# A minibinder against a Bacillaceae VOC family protein

A helical phenylalanine with a lysine next to it marked the binding site on the target, a VOC family protein from Bacillaceae (the sequence may be one domain of it). The rest of the site spanned a largely hydrophobic stretch of strands, helices and loops. All structures and effects described here came from computation on the interface, and none from experiment.

Target sequence: MEQLAFVVKDLDAAADAYSKLLGVEKPPIIHSGSADITNVIYKGKPTEGKSKYMFINTPLIQIELIEPGESPCTWKDHLETYGEGVHHISFVVKDMEAKMKMLEEMGYPVIQTGNFFNGKGRYAYMDTKATFKVIIELLERYDE

Starting binder, 63 residues in three helices: SVELIRRAFDRLLARIDSGEWEPLFEFMRRLFDLDDEEVAQLRREIRDKLEASKEWFDRLENP

This is the structural model for those sequences.
């Protein structure tokens, strides 16, 4: 397990609260790239899927906080349906297409896919929340 | 906020400790082609990561 990720309503406020409460430097807020780079597919349809996010690195796990934009996407759907909270847990895999097919055959189809902004990998969110109470994200990193 | 994160660690640890996540670990068995010992190790590693991260957050708030 590489990452624990949250959706939040206001990332700037969350970053300020984190910095103030813990006495640490405010983590940088990252804006997602354009659809030409991210290639977000949500429920089989292309979307801008824009978001803002930041990382908090603990000794053993990365925490990600995500504020969704206005476009249809899994993060926005979660925020509107359940409010703020845990969206996904992440696992690095070596053949994401094969793993996606395997999960689909088990009854867990893909919700959303996208490319890393740096072009060095991609992700898939799997429809696992009803069973496991959390979405599973598959991460595929190129050159690893 | 920080409280949201801390509550998430507590909830996830409780899911492991209560056995609610045993179906997830059986799913991971198939996903990674694991044997019984490897599944037990994965469960322990995930639990240890969550607990260590929670303790790290607790120390930052109560130095």
């Amino acid at each position: 397990m590489e990452q624990l990720a949250f959706v939040v309503k206001d990332l700037d406020a969350a970053a300020d609260a984190y910095s103030k409460l813990l006495g640490v430097e405010k983590p940088p807020i990252i804006h997602s790239g354009s659809a030409d780079i991210t290639n977000v597919i949500y429920k089989g349809k292309p979307t801008e899927g824009k978001s803002k996010y930041m990382f908090i690195n603990t000794p053993l796990i990365q925490i990600e906080l995500i504020e969704p934009g206005e476009s249809p996407c899994t993060w926005k759907d979660h925020l509107e349906t359940y409010g703020e909270g845990v969206h996904h847990i992440s696992f690095v895999v070596k053949d994401m297409e094969a793993k996606m097919k395997m999960l689909e055959e088990m009854g867990y189809p893909v919700i959303q896919t996208g490319n890393f902004f740096n072009g060095k990998g991609r992700y898939a969110y799997m429809d696992t929340k009803a069973t496991f109470k959390v979405i599973i994200e598959l991460l595929e990193r190129y050159d690893e | 906020s920080v409280e949201l994160i801390r509550r998430a660690f507590d909830r996830l640890l409780a899911r492991i400790d209560s056995g609610e996540w045993e179906p997830l670990f059986e799913f991971m068995r198939r996903l990674f082609d694991l044997d019984d010992e490897e599944v037990a190790q994965l469960r322990r590693e995930i639990r240890d990561k969550l607990e260590a991260s929670k303790e790290w957050f607790d120390r930052l708030e109560n130095p």

Each step made one or more replacements in the binder and was compared with the current lead, the best design up to that point.

## The central helix and its flanks

The first replacement was L31->Q, in binder helix 2, where the leucine lay against target K99 and hydrogen-bonded to it through its own backbone. Predicted binding was weaker. The variant had no reliable pose, but a polar amide probably suited the nonpolar stem of that lysine less well than leucine did.

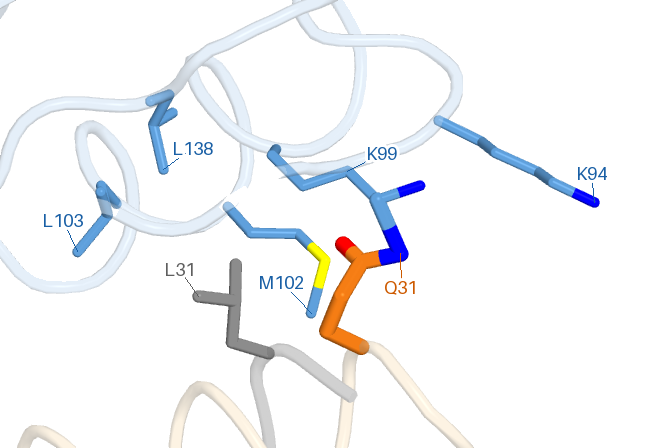
L31->Q is shown near target K99, M102 and L103, with the old side chain gray, the new one orange and target residues blue. Throughout, dashed lines are the polar contacts of just the one model drawn; the text follows the consensus of the predictions, so the two can differ.

In I5->K/L50->I/E61->F, the original I5 touched target F6 and I63, L50 touched target M1, and E61 grazed target L21 and L22. The combination was predicted to impair binding severely. No dependable pose emerged. A charge placed on the hydrophobic strands was a plausible cause, although the three replacements could not be separated.

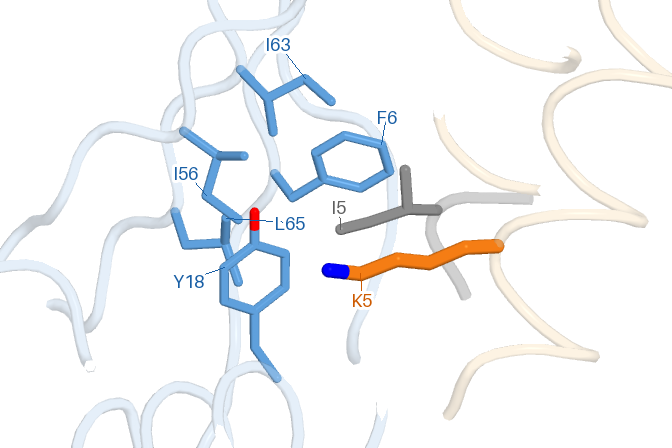
I5->K is shown near target F6 and I63, with the variant laid onto the earlier design's pose.

F9->M/F27->W/E61->R again included the lightly engaged E61. Binder F9 had rested on target L4 and I63, and F27 on target L103, M106, Y108, F132 and I136. The set was predicted to be harmless, with no real gain, and was not kept. The methionine held only target I63, the tryptophan traded target Y108 for L138, and the arginine reached target L21. Gains and losses may have cancelled.

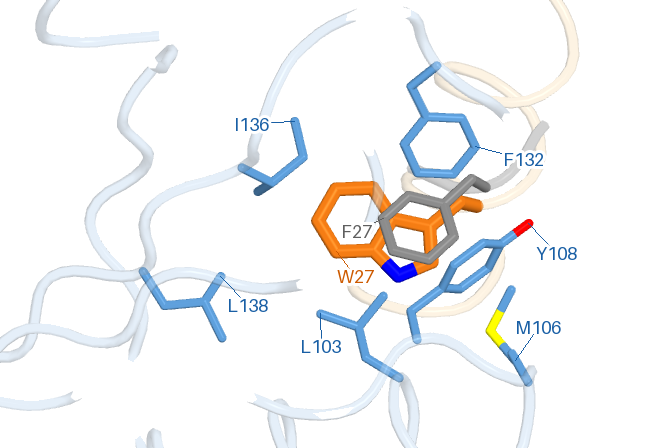
F27->W is shown among target L103, M106, Y108, F132, I136 and L138.

Next came L12->D/L24->I/E61->R. Binder L12 had covered target L4, L24 had met target F132, and E61 sat at the rim. Binding was predicted to be weaker, and the pose was uncertain. Aspartate against a leucine seemed the likeliest liability, though none of the changes was tested alone.

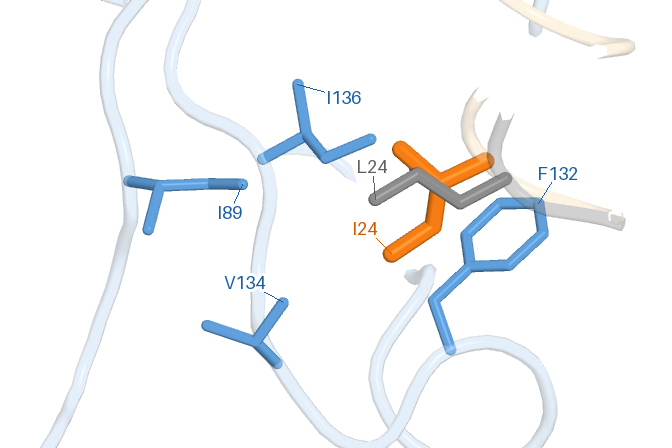
L24->I is shown near target I89, F132 and I136, with the variant laid onto the earlier design's pose.

F9->E/E20->L/L31->F altered the binder's contacts with target L4 and I63 (from F9), K133 (faintly, from E20) and K99 (from L31). Predicted binding fell sharply. With no trustworthy pose, one could only suspect the cost of burying glutamate between aliphatic side chains, or crowding by the new ring.

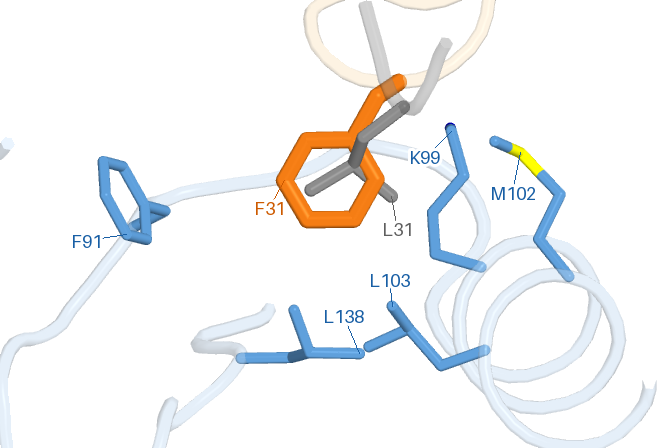
L31->F is shown beside target F91, K99, M102 and L103.

## Around the target's F132 and K133

R15->Y replaced a helix 1 arginine that lay along target K133. It was predicted to improve binding greatly, and the variant became the current lead. The tyrosine kept the same partner, while binder P23 gained target F132 and binder F27 lost target Y108 and I136. Removing a positive charge beside the lysine, and offering its stem an aromatic face, probably explained the benefit.

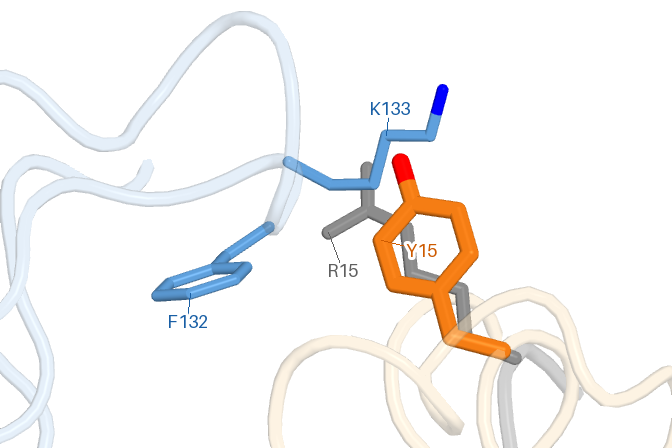
R15->Y is shown next to target F132 and K133.

On this lead, L4->F/P23->A/L50->Q changed binder residues that touched target F6 and E84, target F132, and target M1, respectively. Together they were predicted to be very harmful. The complex could not be modelled reliably, and disturbing several nonpolar contacts at once left the cause open.

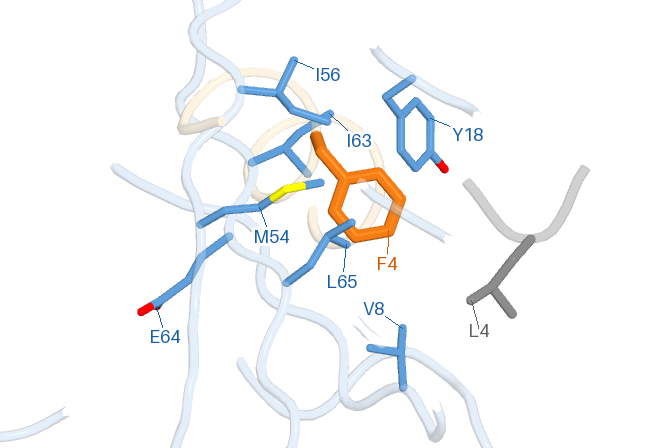
L4->F is shown near target V8, Y18 and I63, with the variant laid onto the earlier design's pose.

L24->A shortened a leucine that reached both F132 and I136 of the target. Predicted binding was much weaker. Alanine still met target F132 but fell short of I136, suggesting that the leucine had filled a hydrophobic gap between them.

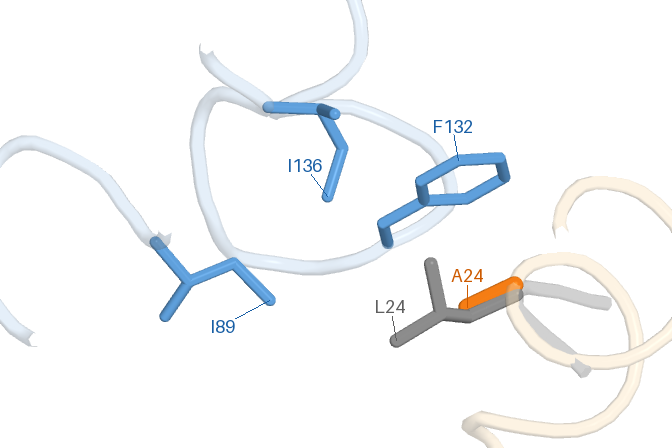
L24->A is shown with target I89, F132 and I136.

## The strand face and the rim

A8->M lengthened a helix 1 side chain that sat against target F6. The replacement was predicted to impair binding heavily. Methionine added target G85 and V86, but binder L4 lost its contact with target F6. The larger residue probably disturbed a close fit that its extra contacts could not make up for.

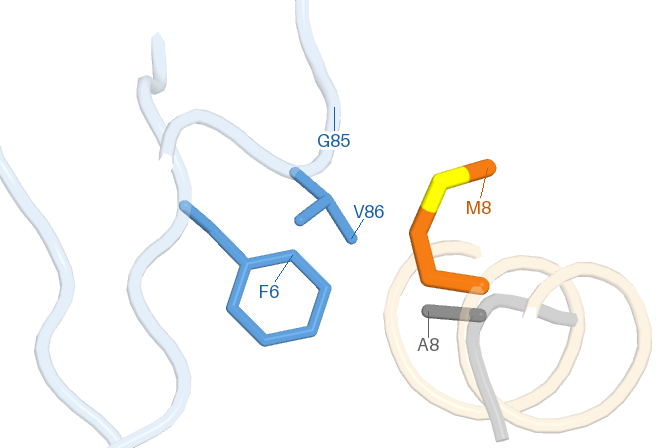
A8->M is shown against target F6, G85 and V86.

R30->D reversed the charge of a residue that only skimmed target M102 and M106. Predicted binding was weaker. Aspartate kept a faint contact with target M102, and binder K49 lost its hydrogen bond to the target M1 backbone. These contacts offered little explanation, though arginine's long stem may have suited the methionines better.

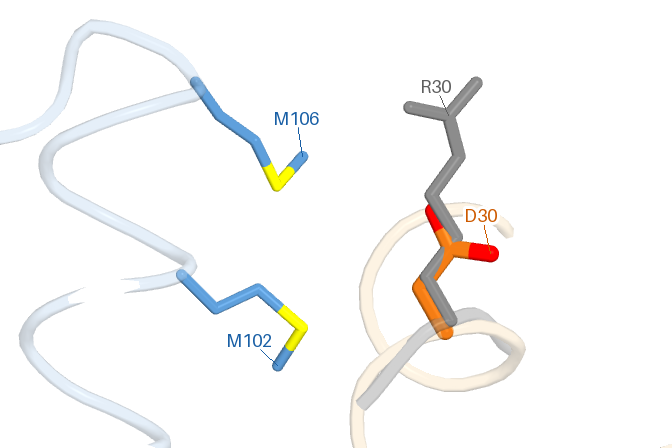
R30->D is shown near target M102 and M106.

In A8->M/E20->N/L31->S, the old side chains met target F6, K133 (marginally) and K99, in that order. Much weaker binding was predicted. Asparagine hydrogen-bonded to the target T131 backbone and touched F132 and K133, while serine stayed on target K99. The methionine again met target F6 and V86, and binder L4 again lost F6, so A8->M may have been enough to cause the decline.

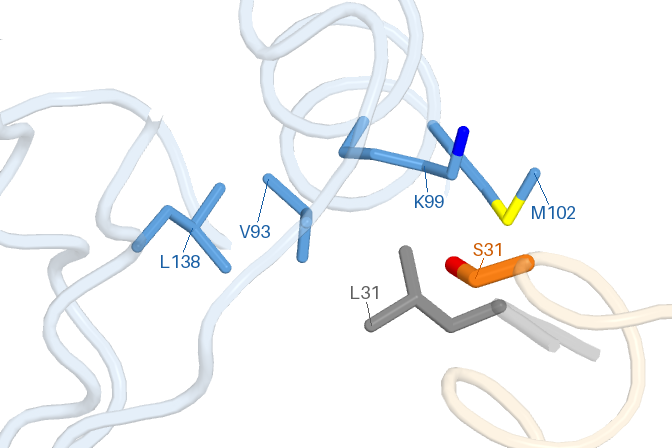
L31->S is shown near target V93, K99 and M102.

L4->M/E20->N/L50->M followed, with binder L4 starting on target F6 and E84, E20 just reaching target K133, and L50 on target M1. This too was predicted to be very harmful, and it gave no credible pose. Both methionines preserved hydrophobicity, so leucine's shape or the glutamate's charge may have mattered.

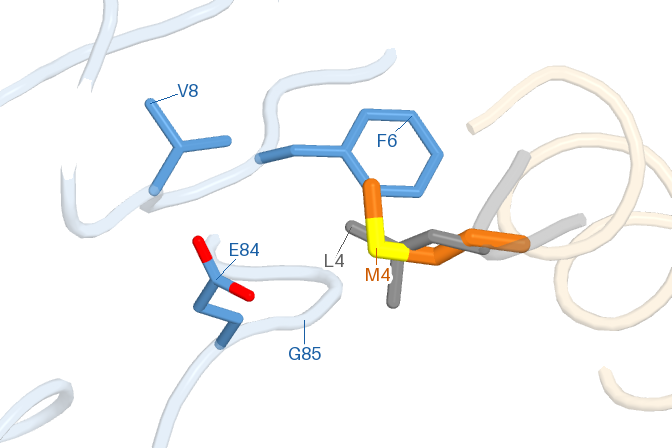
L4->M is shown with target F6, V8, E84 and G85.

L4->A on its own trimmed the leucine that lay on target F6 and E84. Predicted binding became far weaker, with no well-defined pose. The leucine probably helped seat the start of helix 1. Phenylalanine and methionine there had also fared poorly, though only alongside other changes.

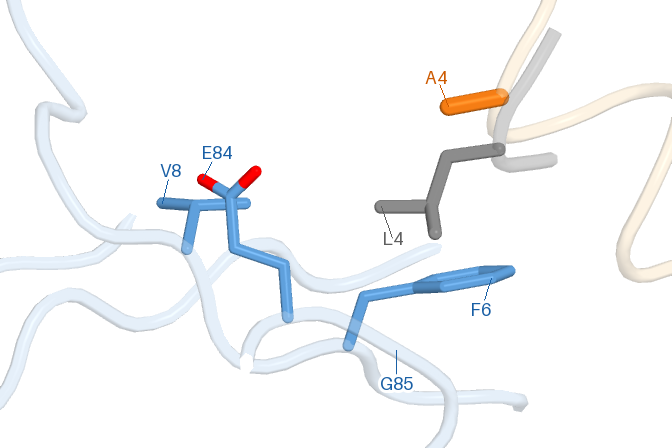
L4->A is shown with target F6, V8, E84 and G85.

## The pocket by the target's L103

F27->L removed a ring that, in the current lead, touched target L103, M106 and F132. The change was predicted to be helpful and was carried forward. Leucine kept target L103 and F132 and exchanged M106 for Y108. Binder L31 now reached target L103, and binder F32 reached target K99, so the smaller side chain may have let helix 2 settle closer.

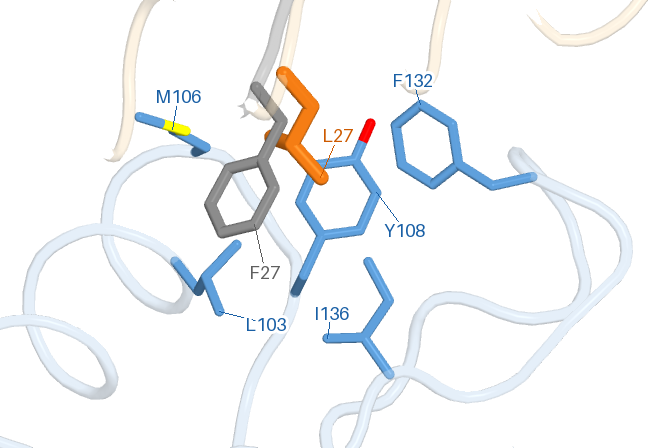
F27->L is shown among target L103, M106, Y108 and F132.

## Helix 3 and the target's loops

L50->Y put a ring where leucine had rested against target M1. Binding was predicted to be much weaker. Tyrosine kept target M1 and added I61, but binder L31, F32 and I46 lost target M102, K99 and F91, respectively. Its bulk probably shifted the neighboring packing.

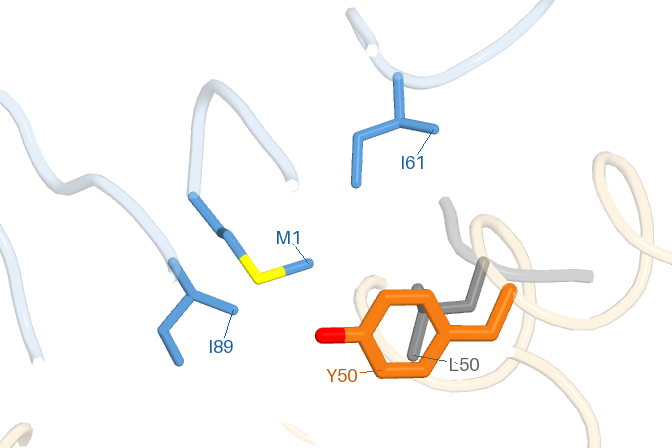
L50->Y is shown near target M1, I61 and I89.

K49->Y replaced a lysine that hydrogen-bonded to the target M1 backbone and leaned on target L60. It was predicted to impair binding. Tyrosine retained the contact with target L60 but not the hydrogen bond, which a long, flexible donor was probably better placed to make.

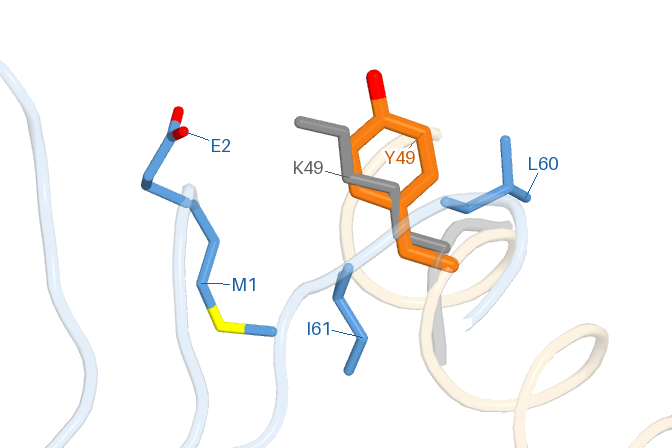
K49->Y is shown with target M1, E2, L60 and I61.

S53->D changed a serine that touched target T58 and hydrogen-bonded to it. Predicted binding was essentially unchanged, and the current lead stayed. Aspartate kept that bond and added others to the backbone of target L60 and I61, while binder I5 and F9 lost target I63. Those losses, or the cost of stripping water from a carboxylate, may have offset the new bonds.

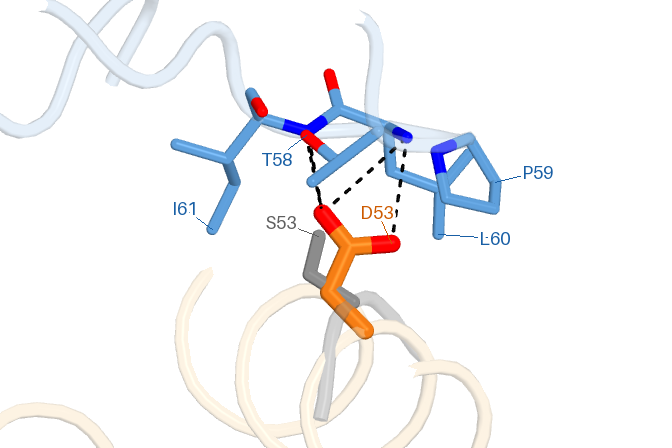
S53->D is shown beside target T58, P59, L60 and I61.

Before E20->N/I46->V/F57->T, binder E20 formed a salt bridge with target K133, I46 touched target M1 and F91, and F57 lay among target Y18, L22, T58 and I63. The set was predicted to be very harmful. No reliable pose was found, and the lost charge pair and the reduced hydrophobic bulk could each have contributed.

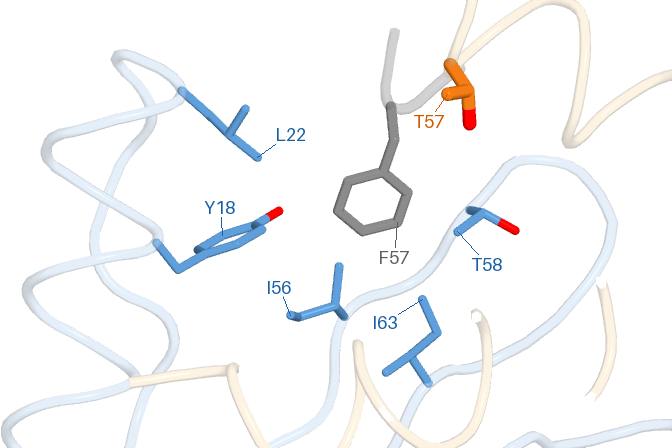
F57->T is shown near target Y18, L22, T58 and I63, with the variant laid onto the earlier design's pose.

V2->F/L27->M/S53->A spanned the interface. Binder V2 had touched target Y18, L21 and L22, L27 had touched target L103, Y108 and F132, and S53 had bonded to target T58. Predicted binding was stronger, and all three were kept. Phenylalanine held the valine's partners, methionine retained target L103 and F132, and alanine only brushed target T58 and I61. Fuller coverage by the ring or alanine's preference for helices might have helped, but no replacement could be credited alone.

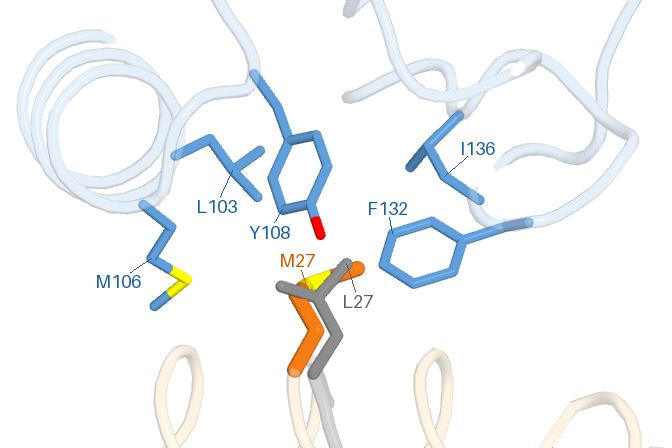
L27->M is shown among target L103, M106, Y108 and F132.

## What the target favors

The best design carried V2->F/R15->Y/F27->M/S53->A. Its modelled interface was well defined, and its predicted binding was much stronger than that of the starting binder.

Final sequence: SFELIRRAFDRLLAYIDSGEWEPLFEMMRRLFDLDDEEVAQLRREIRDKLEAAKEWFDRLENP

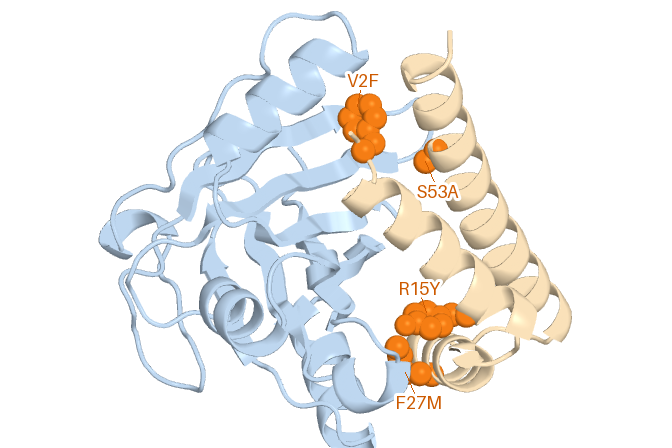
The whole final complex is shown with the target pale blue, the binder pale orange and the side chains that differ from the start as orange spheres.

The predictions favored closely fitted hydrophobic side chains. On the target's strands, that meant binder L4 and a small A8 against target F6, with binder I5, F9 and L12 covering F6, L4 and I63 of the target. Around target F132 and K133, they favored a full-sized leucine at binder position 24 and tyrosine over arginine at 15. Leucine or methionine at binder position 27 suited the pocket by target L103, with binder L31 and R30 retained nearby.

In helix 3, the predictions favored binder L50 against target M1 and binder K49 donating a hydrogen bond to that residue's backbone. Binder F57 and F2 supplied aromatic cover, although neither was tested alone. Binder position 53 did not appear to need a hydrogen bond.

The changes to avoid, by these predictions, were shrinking binder L4 or L24, enlarging A8 or L50, and placing glutamine at 31, aspartate at 30 or tyrosine at 49. Charges at binder positions 5, 9 and 12 were also suspect, though seen only in combinations. Added contacts were a poor guide to predicted binding when they came at the expense of packing elsewhere.